Q: The target is a DUF317 domain-containing protein from Streptomyces, and the site mixes greasy side chains with charged and polar ones across a strand, a helix and nearby loops. How does a nanobody cover the first kind without stranding the second? Here are the sequences, each numbered consecutively rather than by an antibody scheme.

Target: MDAPTARNRPPTHPRIPAPPPPARLALRPPSFPPGPVCGAWWPRSDDLEAELPGLAEAFADQKSRVTRIASHRETWSTAPRTLRVPGHTVQAAWLVSGCDPHSIRLFSRNLRRWDLLVIPPDTVDTTAARLMTAAADPTNHLTASALMAAERRRLPGNDTQ

Starting nanobody: QVQLVESGGGLVQAGGSLRLSCAASGRTISNLDMGWFRQAPGKEREFVAAIGWIGGRTYYADSVKGRFTISRDNAKNTVYLQMNSLKPEDTAVYYCAASNIIGVPVESPKFYDYWGQGTQVTVSS

A model of the two together, with the target as the first chain:
Amino acid sequence: MDAPTARNRPPTHPRIPAPPPPARLALRPPSFPPGPVCGAWWPRSDDLEAELPGLAEAFADQKSRVTRIASHRETWSTAPRTLRVPGHTVQAAWLVSGCDPHSIRLFSRNLRRWDLLVIPPDTVDTTAARLMTAAADPTNHLTASALMAAERRRLPGNDTQ
Amino acid sequence: QVQLVESGGGLVQAGGSLRLSCAASGRTISNLDMGWFRQAPGKEREFVAAIGWIGGRTYYADSVKGRFTISRDNAKNTVYLQMNSLKPEDTAVYYCAASNIIGVPVESPKFYDYWGQGTQVTVSS
């Protein structure tokens, strides 16, 4: 008898829609001077409309709501100018060049800003854990893209010329 | 850097209660996910309970639901595990763990960056 393999657990759905899953997120403690990123986000898909609500909820306890984002257009499957999250709308700025393609910038109304490494959704969980730890390390000086590049160089059998 | 020190372990009769404490130093726990794991002799380390940084949501292994309660006191920088209705199969070394990564499976030890040295709990029949 084989153990059930429920990769897709069929839900015993309640009558009320389930809340979105929590964002997979790591944030560095406040540090001085600030680094190029203040943490990392590991979305579950490249659909920002599906993924942003969970991220915005994680920032609600920062005494500010995320009201604006800026991100590289090619990171995501769509590029709407506005995105809905629970309780409000987020304005998006989409960049083609001149920005780190592996980062997202979040803003609150109070002009607080968070720059996060965006870890590709299909990243193996041990690699994602290392990237999240590195991005949240208060001594980190690497940009989002530099963090990704450093991780690629350390993978076994990845001999990049 | 976070140091975690467990206390409150000991010998107790089946059906009894213990309260474990995990005192953190070097950093506040207010923005960390906190967990308890245990390891019995000859077995793999297994998840017991976790309490989330955001919202304080609690998680329990099926084997301890209804008997164990995790809580945190941010002012004392301490996490607790209240263990009631103890059974001999609860005998293990109990480890406190912490992570600044949220939204990942809390039962997965690979996402915890900081670990205590453990405290022995022995439940006699």
């Amino acid at each position: 008898m084989d153990a059930p393999t429920a990769r897709n657990r069929p839900p015993t759905h309640p009558r009320i829609p389930a809340p979105p899953p929590p964002a997979r997120l790591a944030l560095r403690p406040p540090s001085f001077p600030p680094g190029p990123v203040c943490g990392a986000w590991w979305p579950r898909s490249d659909d920002l409309e599906a993924e942003l609500p969970g991220l915005a909820e994680a920032f609600a306890d920062q005494k500010s709501r995320v009201t604006r984002i800026a991100s590289h257009r090619e990171t995501w499957s769509t590029a709407p100018r506005t995105l809905r999250v629970p309780g409000h709308t987020v304005q998006a700025a989409w960049l083609v060049s001149g920005c780190d393609p592996h980062s997202i910038r979040l803003f609150s109304r109070n002009l607080r800003r968070w720059d996060l490494l965006v870890i590709p959704p299909d990243t193996v969980d041990t690699t994602a854990a290392r990237l999240m730890t590195a991005a949240a390390d208060p001594t980190n000086h690497l940009t989002a893209s530099a963090l990704m590049a450093a991780e690629r160089r350390r993978l076994p059998g990845n001999d990049t010329q | 850097q976070v140091q975690l020190v467990e206390s409150g372990g000991g010998l107790v009769q089946a059906g009894g209660s213990l309260r474990l404490s995990c005192a953190a130093s070097g950093r506040t726990i207010s923005n960390l996910d906190m967990g308890w794991f245990r390891q019995a002799p000859g077995k793999e380390r297994e998840f017991v309970a976790a309490i989330g940084w955001i919202g304080g949501r609690t998680y329990y292994a099926d084997s301890v639901k209804g008997r164990f309660t995790i809580s945190r006191d941010n002012a004392k920088n301490t996490v607790y595990l209240q263990m009631n209705s103890l059974k001999p199969e609860d005998t293990a070394v109990y480890y406190c763990a912490a992570s600044n990564i949220i939204g990942v499976p809390v039962e997965s030890p690979k996402f915890y960056d900081y670990w205590g040295q453990g405290t022995q709990v022995t439940v006699s029949s």

A: The starting design relies mostly on CDR3, which runs along the target's strand at L25 and reaches its helix from D125 to T133. All structures here are predicted, and each change in binding reflects a model's assessment of the interface, not a measurement.

Q: What does N100->D + I101->L do? In the binder's CDR3, N100 grazes the target's L25, A26, L27 and A136, and I101 rests against its M132.

A: This mutant ranks worse, so the start remains the working design. The model cannot place it with confidence. A charge beside nonpolar residues could be costly, as could the different branching of leucine, but the two effects cannot be separated.

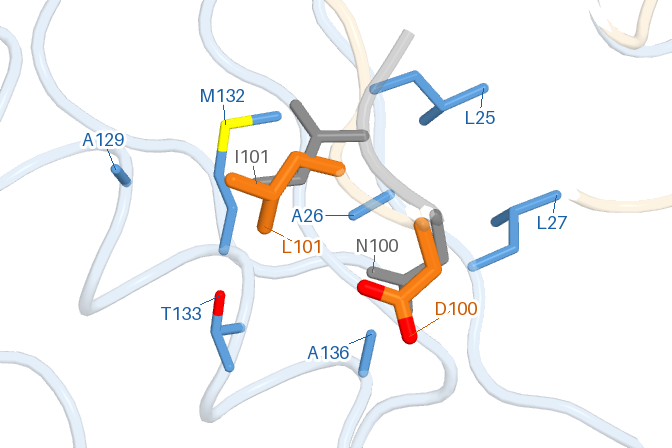
N100->D + I101->L near target L25, L27 and M132, with old side chains gray, new ones orange and target residues blue. The close-ups each come from a single predicted structure, whose polar contacts are dashed; the text follows the consensus of the predictions, so the two can differ.

Q: And I54->D + I101->V? I54, in CDR2, lies against the target's A58, while I101 is the M132 contact.

A: The calculation disfavors the pair and gives no reliable pose. One nonpolar contact residue becomes charged and the other shorter, so lost hydrophobic packing is a plausible cause.

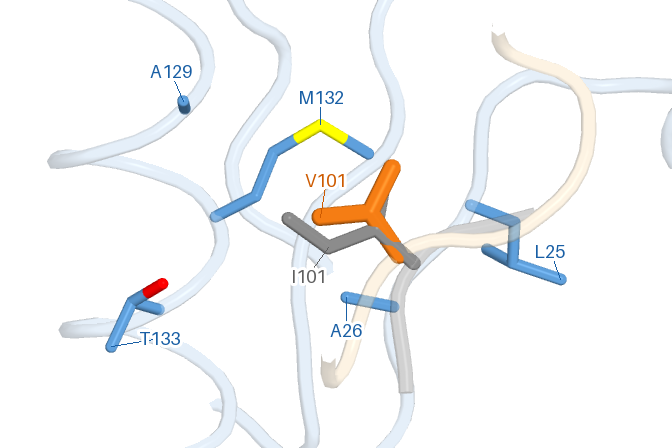
I101->V near target L25, A129 and M132.

Q: Suppose I101->V + K110->Q instead, where CDR3's K110 leans on the target's D125 and forms a salt bridge with it?

A: It is less likely to bind, by the model, and its placement is uncertain. Valine may reach M132 poorly, and glutamine cannot form a salt bridge, but neither is shown to be responsible.

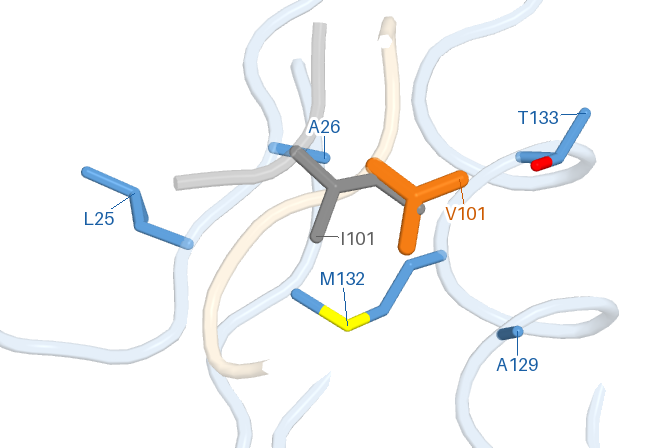
I101->V beside target A129, M132 and T133.

Q: What about I54->V + I102->P + G103->Y + K110->H? Besides the A58 and D125 contacts, this involves I102, which lies on the target's L25 and hydrogen-bonds to it backbone to backbone, and G103, whose backbone bonds to the target's R44.

A: It ranks lower, without a dependable pose. Proline has no backbone NH to donate and tyrosine adds bulk where there was no side chain, so a disturbed loop is one reasonable guess among four mutations.

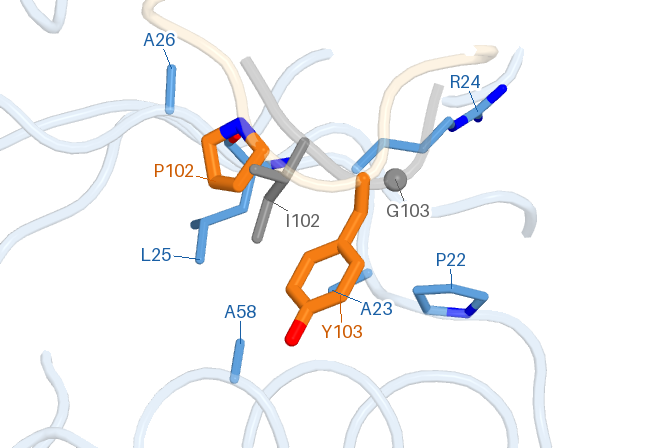
I102->P + G103->Y near target A23, R24 and L25.

Q: How does G103->T + F111->L fare? G103 supplies that bond to R44, and F111, also in CDR3, sits against the target's W42 and A129.

A: The pair is computed to be unfavorable, and no trustworthy complex emerges. Threonine may restrict a backbone that needs glycine's freedom, or leucine may cover tryptophan less well than a ring does.

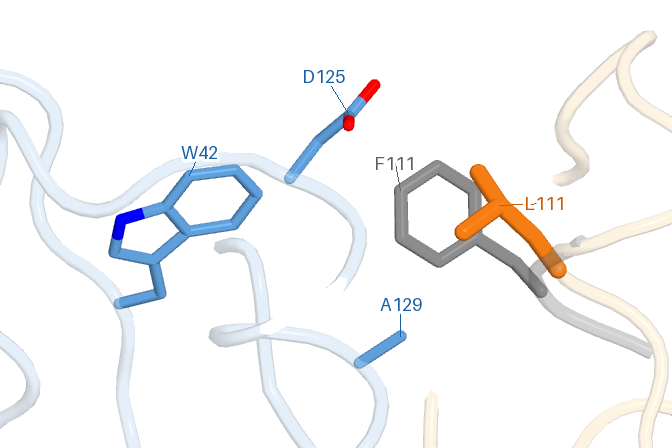
F111->L near target W42, D125 and A129.

Q: Take N100->W + G103->R, replacing the light contact along the target's strand and the glycine that bonds to R44.

A: The model ranks it worse and cannot settle on a pose. Both side chains grow considerably, which may crowd the loop against the target.

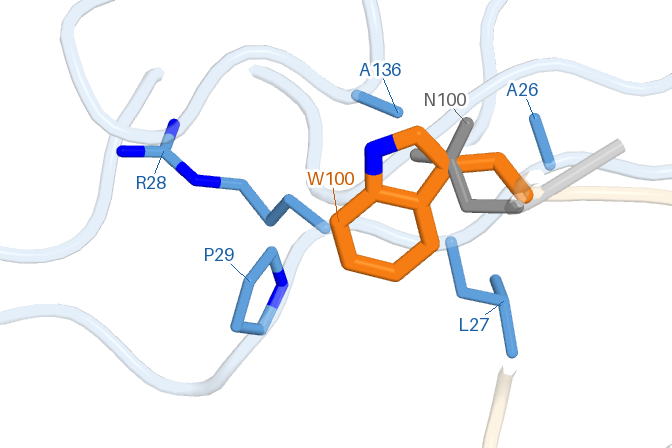
N100->W near target A26, L27 and A136.

Q: What happens with D113->T alone? This CDR3 aspartate hydrogen-bonds to T133 on the target's helix.

A: It is strongly favored by the calculation and becomes the working design. T113 keeps the hydrogen bond and also nestles against T133. Threonine probably suits this neutral partner because it offers both a hydroxyl and a methyl group, without the cost of stripping water from a carboxylate.

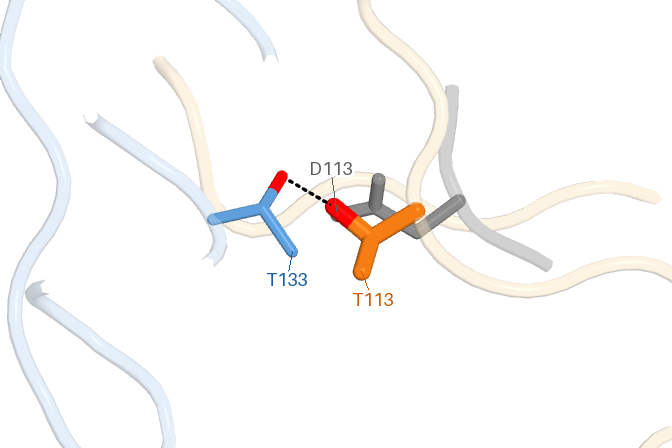
D113->T beside target T133.

Q: From there, what of W53->F + N100->Q + V104->I + K110->R? Here CDR2's W53 contacts the target's Q62, N100 skims its strand, CDR3's V104 meets its R24, and K110 lies on its D125 and T126, with the salt bridge to D125.

A: It ranks far lower and is dropped. The binder shifts: F53 only brushes A58, Q100 stays marginal, I104 contacts R24 and W42, and R110 keeps the salt bridge but not the packing. The binder's F111 leaves W42, and its T113 loses the bond to T133. Substitutions that each look conservative seem together to unseat the loop.

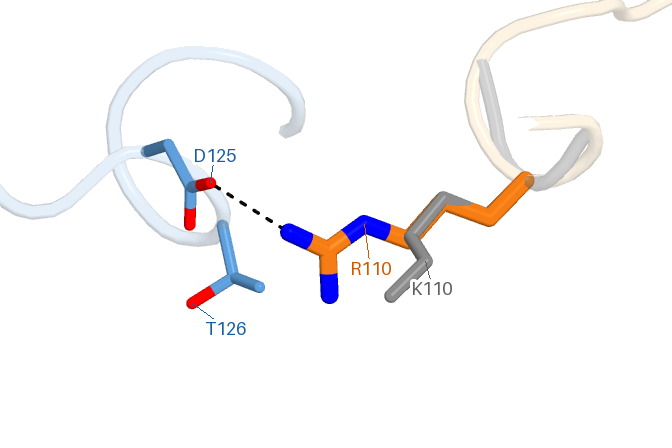
K110->R near target D125 and T126.

Q: And G55->R, at a CDR2 position with no persistent target contact?

A: The ranking is about the same, and the working design keeps glycine. R55 does form a salt bridge with the target's D61. Perhaps the attraction only repays the cost of desolvating and ordering a long side chain.

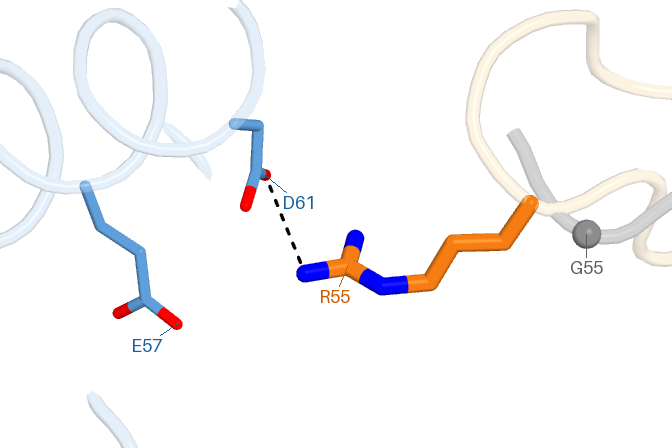
G55->R near target E57 and D61.

Q: What does R27->L + G103->Q give? The binder's R27, in CDR1, rests on the target's P29, and G103 holds the backbone bond to R44.

A: This mutant is far less likely to bind, by the model, and has no convincing pose. Tyrosine, threonine, arginine and glutamine at 103 all accompany uncertain placement, which suggests that glycine matters, although each comes with other mutations.

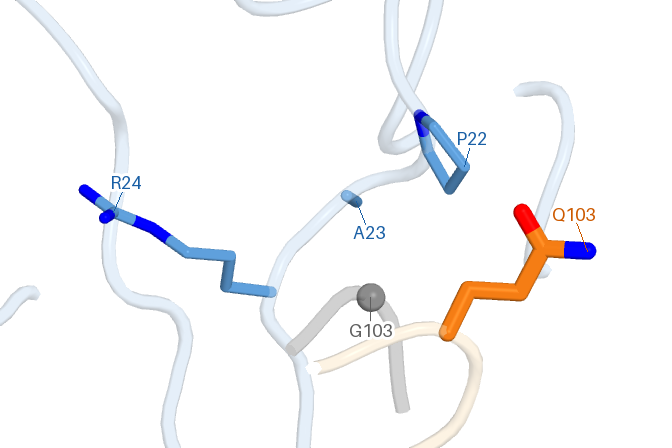
G103->Q near target P22, A23 and R24.

Q: Consider D33->N + K110->V. D33, in CDR1, has no regular partner on the target, while K110 has its salt bridge to D125 and its packing on D125 and T126.

A: The pair ranks better, and both mutations enter the working design. V110 still lies against D125 and T126, and N33 stays out of contact. The salt bridge is therefore dispensable in this combination. A compact side chain may cover the helix at less cost than a flexible lysine, but removing the charge at 33 could also contribute.

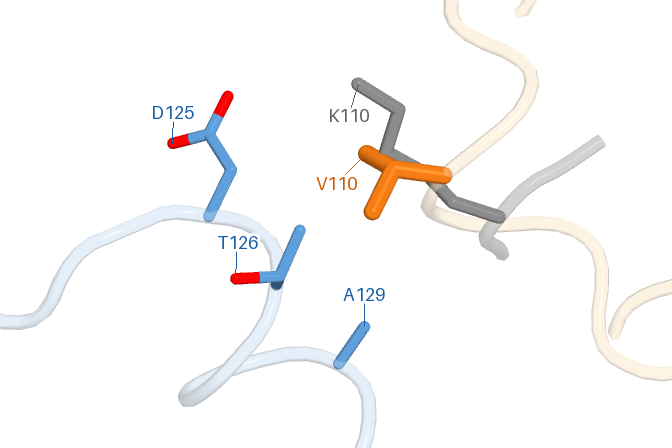
K110->V near target D125, T126 and A129.

Q: How about I102->A + F111->L? I102 has its side-chain and backbone contacts with the target's L25, and F111 now touches its W42, D125 and A129.

A: The calculation strongly disfavors it, so it is set aside. A102 keeps the backbone bond but loses the packing, and L111 merely grazes A129. The binder moves, bringing its W53 onto the target's L25 and L27 and its I54 onto L25, while V110 leaves D125 and T126 and T113 loses its hydrogen bond. The smaller side chains probably leave CDR3 poorly anchored, and the new CDR2 contacts do not compensate.

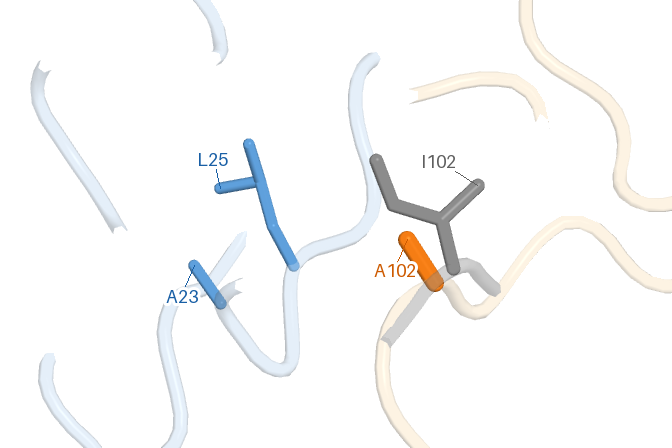
I102->A near target A23 and L25.

Q: What of R57->K, where the CDR2 arginine makes no lasting contact with the target?

A: It ranks roughly level and is not adopted. Lysine finds no steady partner either, as might be expected when the same charge is kept outside the interface.

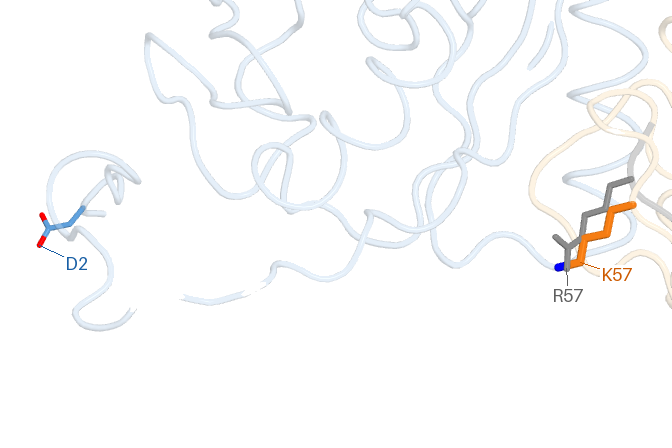
R57->K with target D2.

Q: And R27->K + I101->L? At this stage the binder's R27 just brushes the target's P29, and I101 fits against its A129 and M132.

A: It ranks much worse, leaving the working design unchanged. K27 has no stable contact, and L101 keeps M132 but loses A129. The binder's V104 picks up M132, while T113 loses its bond to T133. Isoleucine's shape may help seat the loop on the helix, consistent with the other mutants at 101, though none changes that position alone.

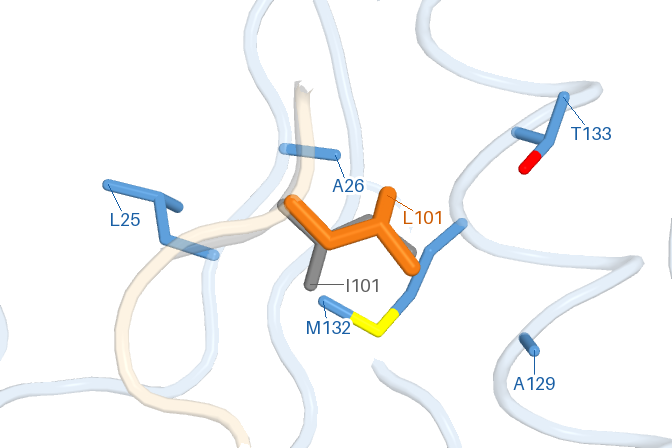
I101->L near target A129, M132 and T133.

Q: What does P109->A do? This CDR3 proline has no consistent contact with the target.

A: The calculation is essentially indifferent, and proline stays. Alanine makes no contact either, which suggests the loop does not depend on a rigid ring here.

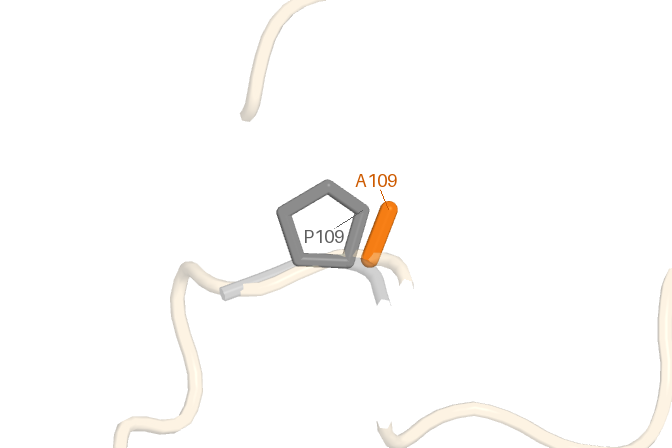
P109->A, with no target residue near enough to draw.

Q: What about M34->S + G52->L + W53->K + F111->Y? In the working design, M34 in CDR1 and G52 and W53 in CDR2 make no steady target contact, while F111 sits on the target's W42, D125 and A129.

A: It is more likely to bind, by the model, and all four mutations are kept. Y111 stays on W42 and D125 but no longer on A129, and the other three remain out of contact. The binder's N100 gains a hydrogen bond to the backbone of the target's L27. A small adjustment of the loops may be responsible, but the contacts do not show which mutation causes it.

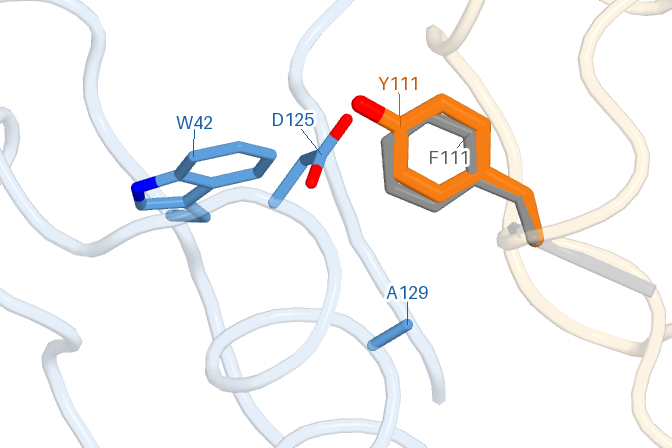
F111->Y near target W42, D125 and A129.

Q: Which design is best overall?

A: The one carrying D33->N + M34->S + G52->L + W53->K + K110->V + F111->Y + D113->T. It ranks far higher than the start, and its interface is predicted with confidence.

Final nanobody: QVQLVESGGGLVQAGGSLRLSCAASGRTISNLNSGWFRQAPGKEREFVAAILKIGGRTYYADSVKGRFTISRDNAKNTVYLQMNSLKPEDTAVYYCAASNIIGVPVESPVYYTYWGQGTQVTVSS

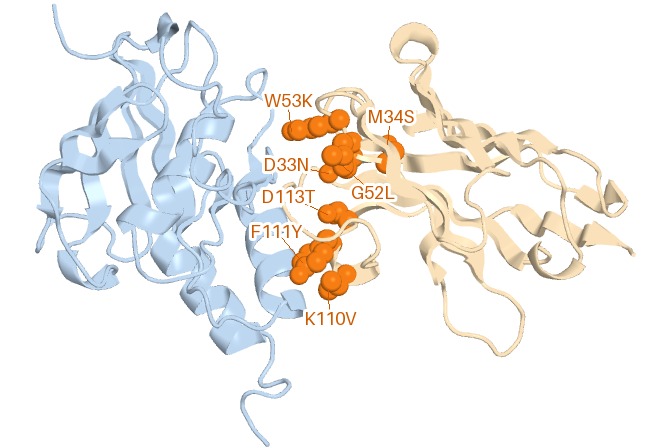
The whole final complex, with the target pale blue, the binder pale orange and side chains that differ from the start as orange spheres.

Q: So what does this target want from a binder?

A: The predictions favor a CDR3 that grips both strand and helix. On the strand side, that means asparagine at 100 bonding to the target's L27 backbone, isoleucine at 102 engaging L25 through side chain and backbone, glycine at 103 bonding to R44, and valine at 104 against R24. On the helix side, they favor isoleucine at 101 on A129 and M132, compact valine at 110 on D125 and T126, and an aromatic ring at 111 between D125 and W42. Neutral threonine at 113, which both bonds to and packs against T133, is the only gain traced to a single mutation. CDR1's R27 adds a contact with the target's P29.

The predictions argue against giving 103 a side chain, reshaping 101, or trimming 102 and 111, though that evidence comes from combined mutations. They also give little reason to chase salt bridges, since adding one to D61 changes little and the best design does without the one to D125.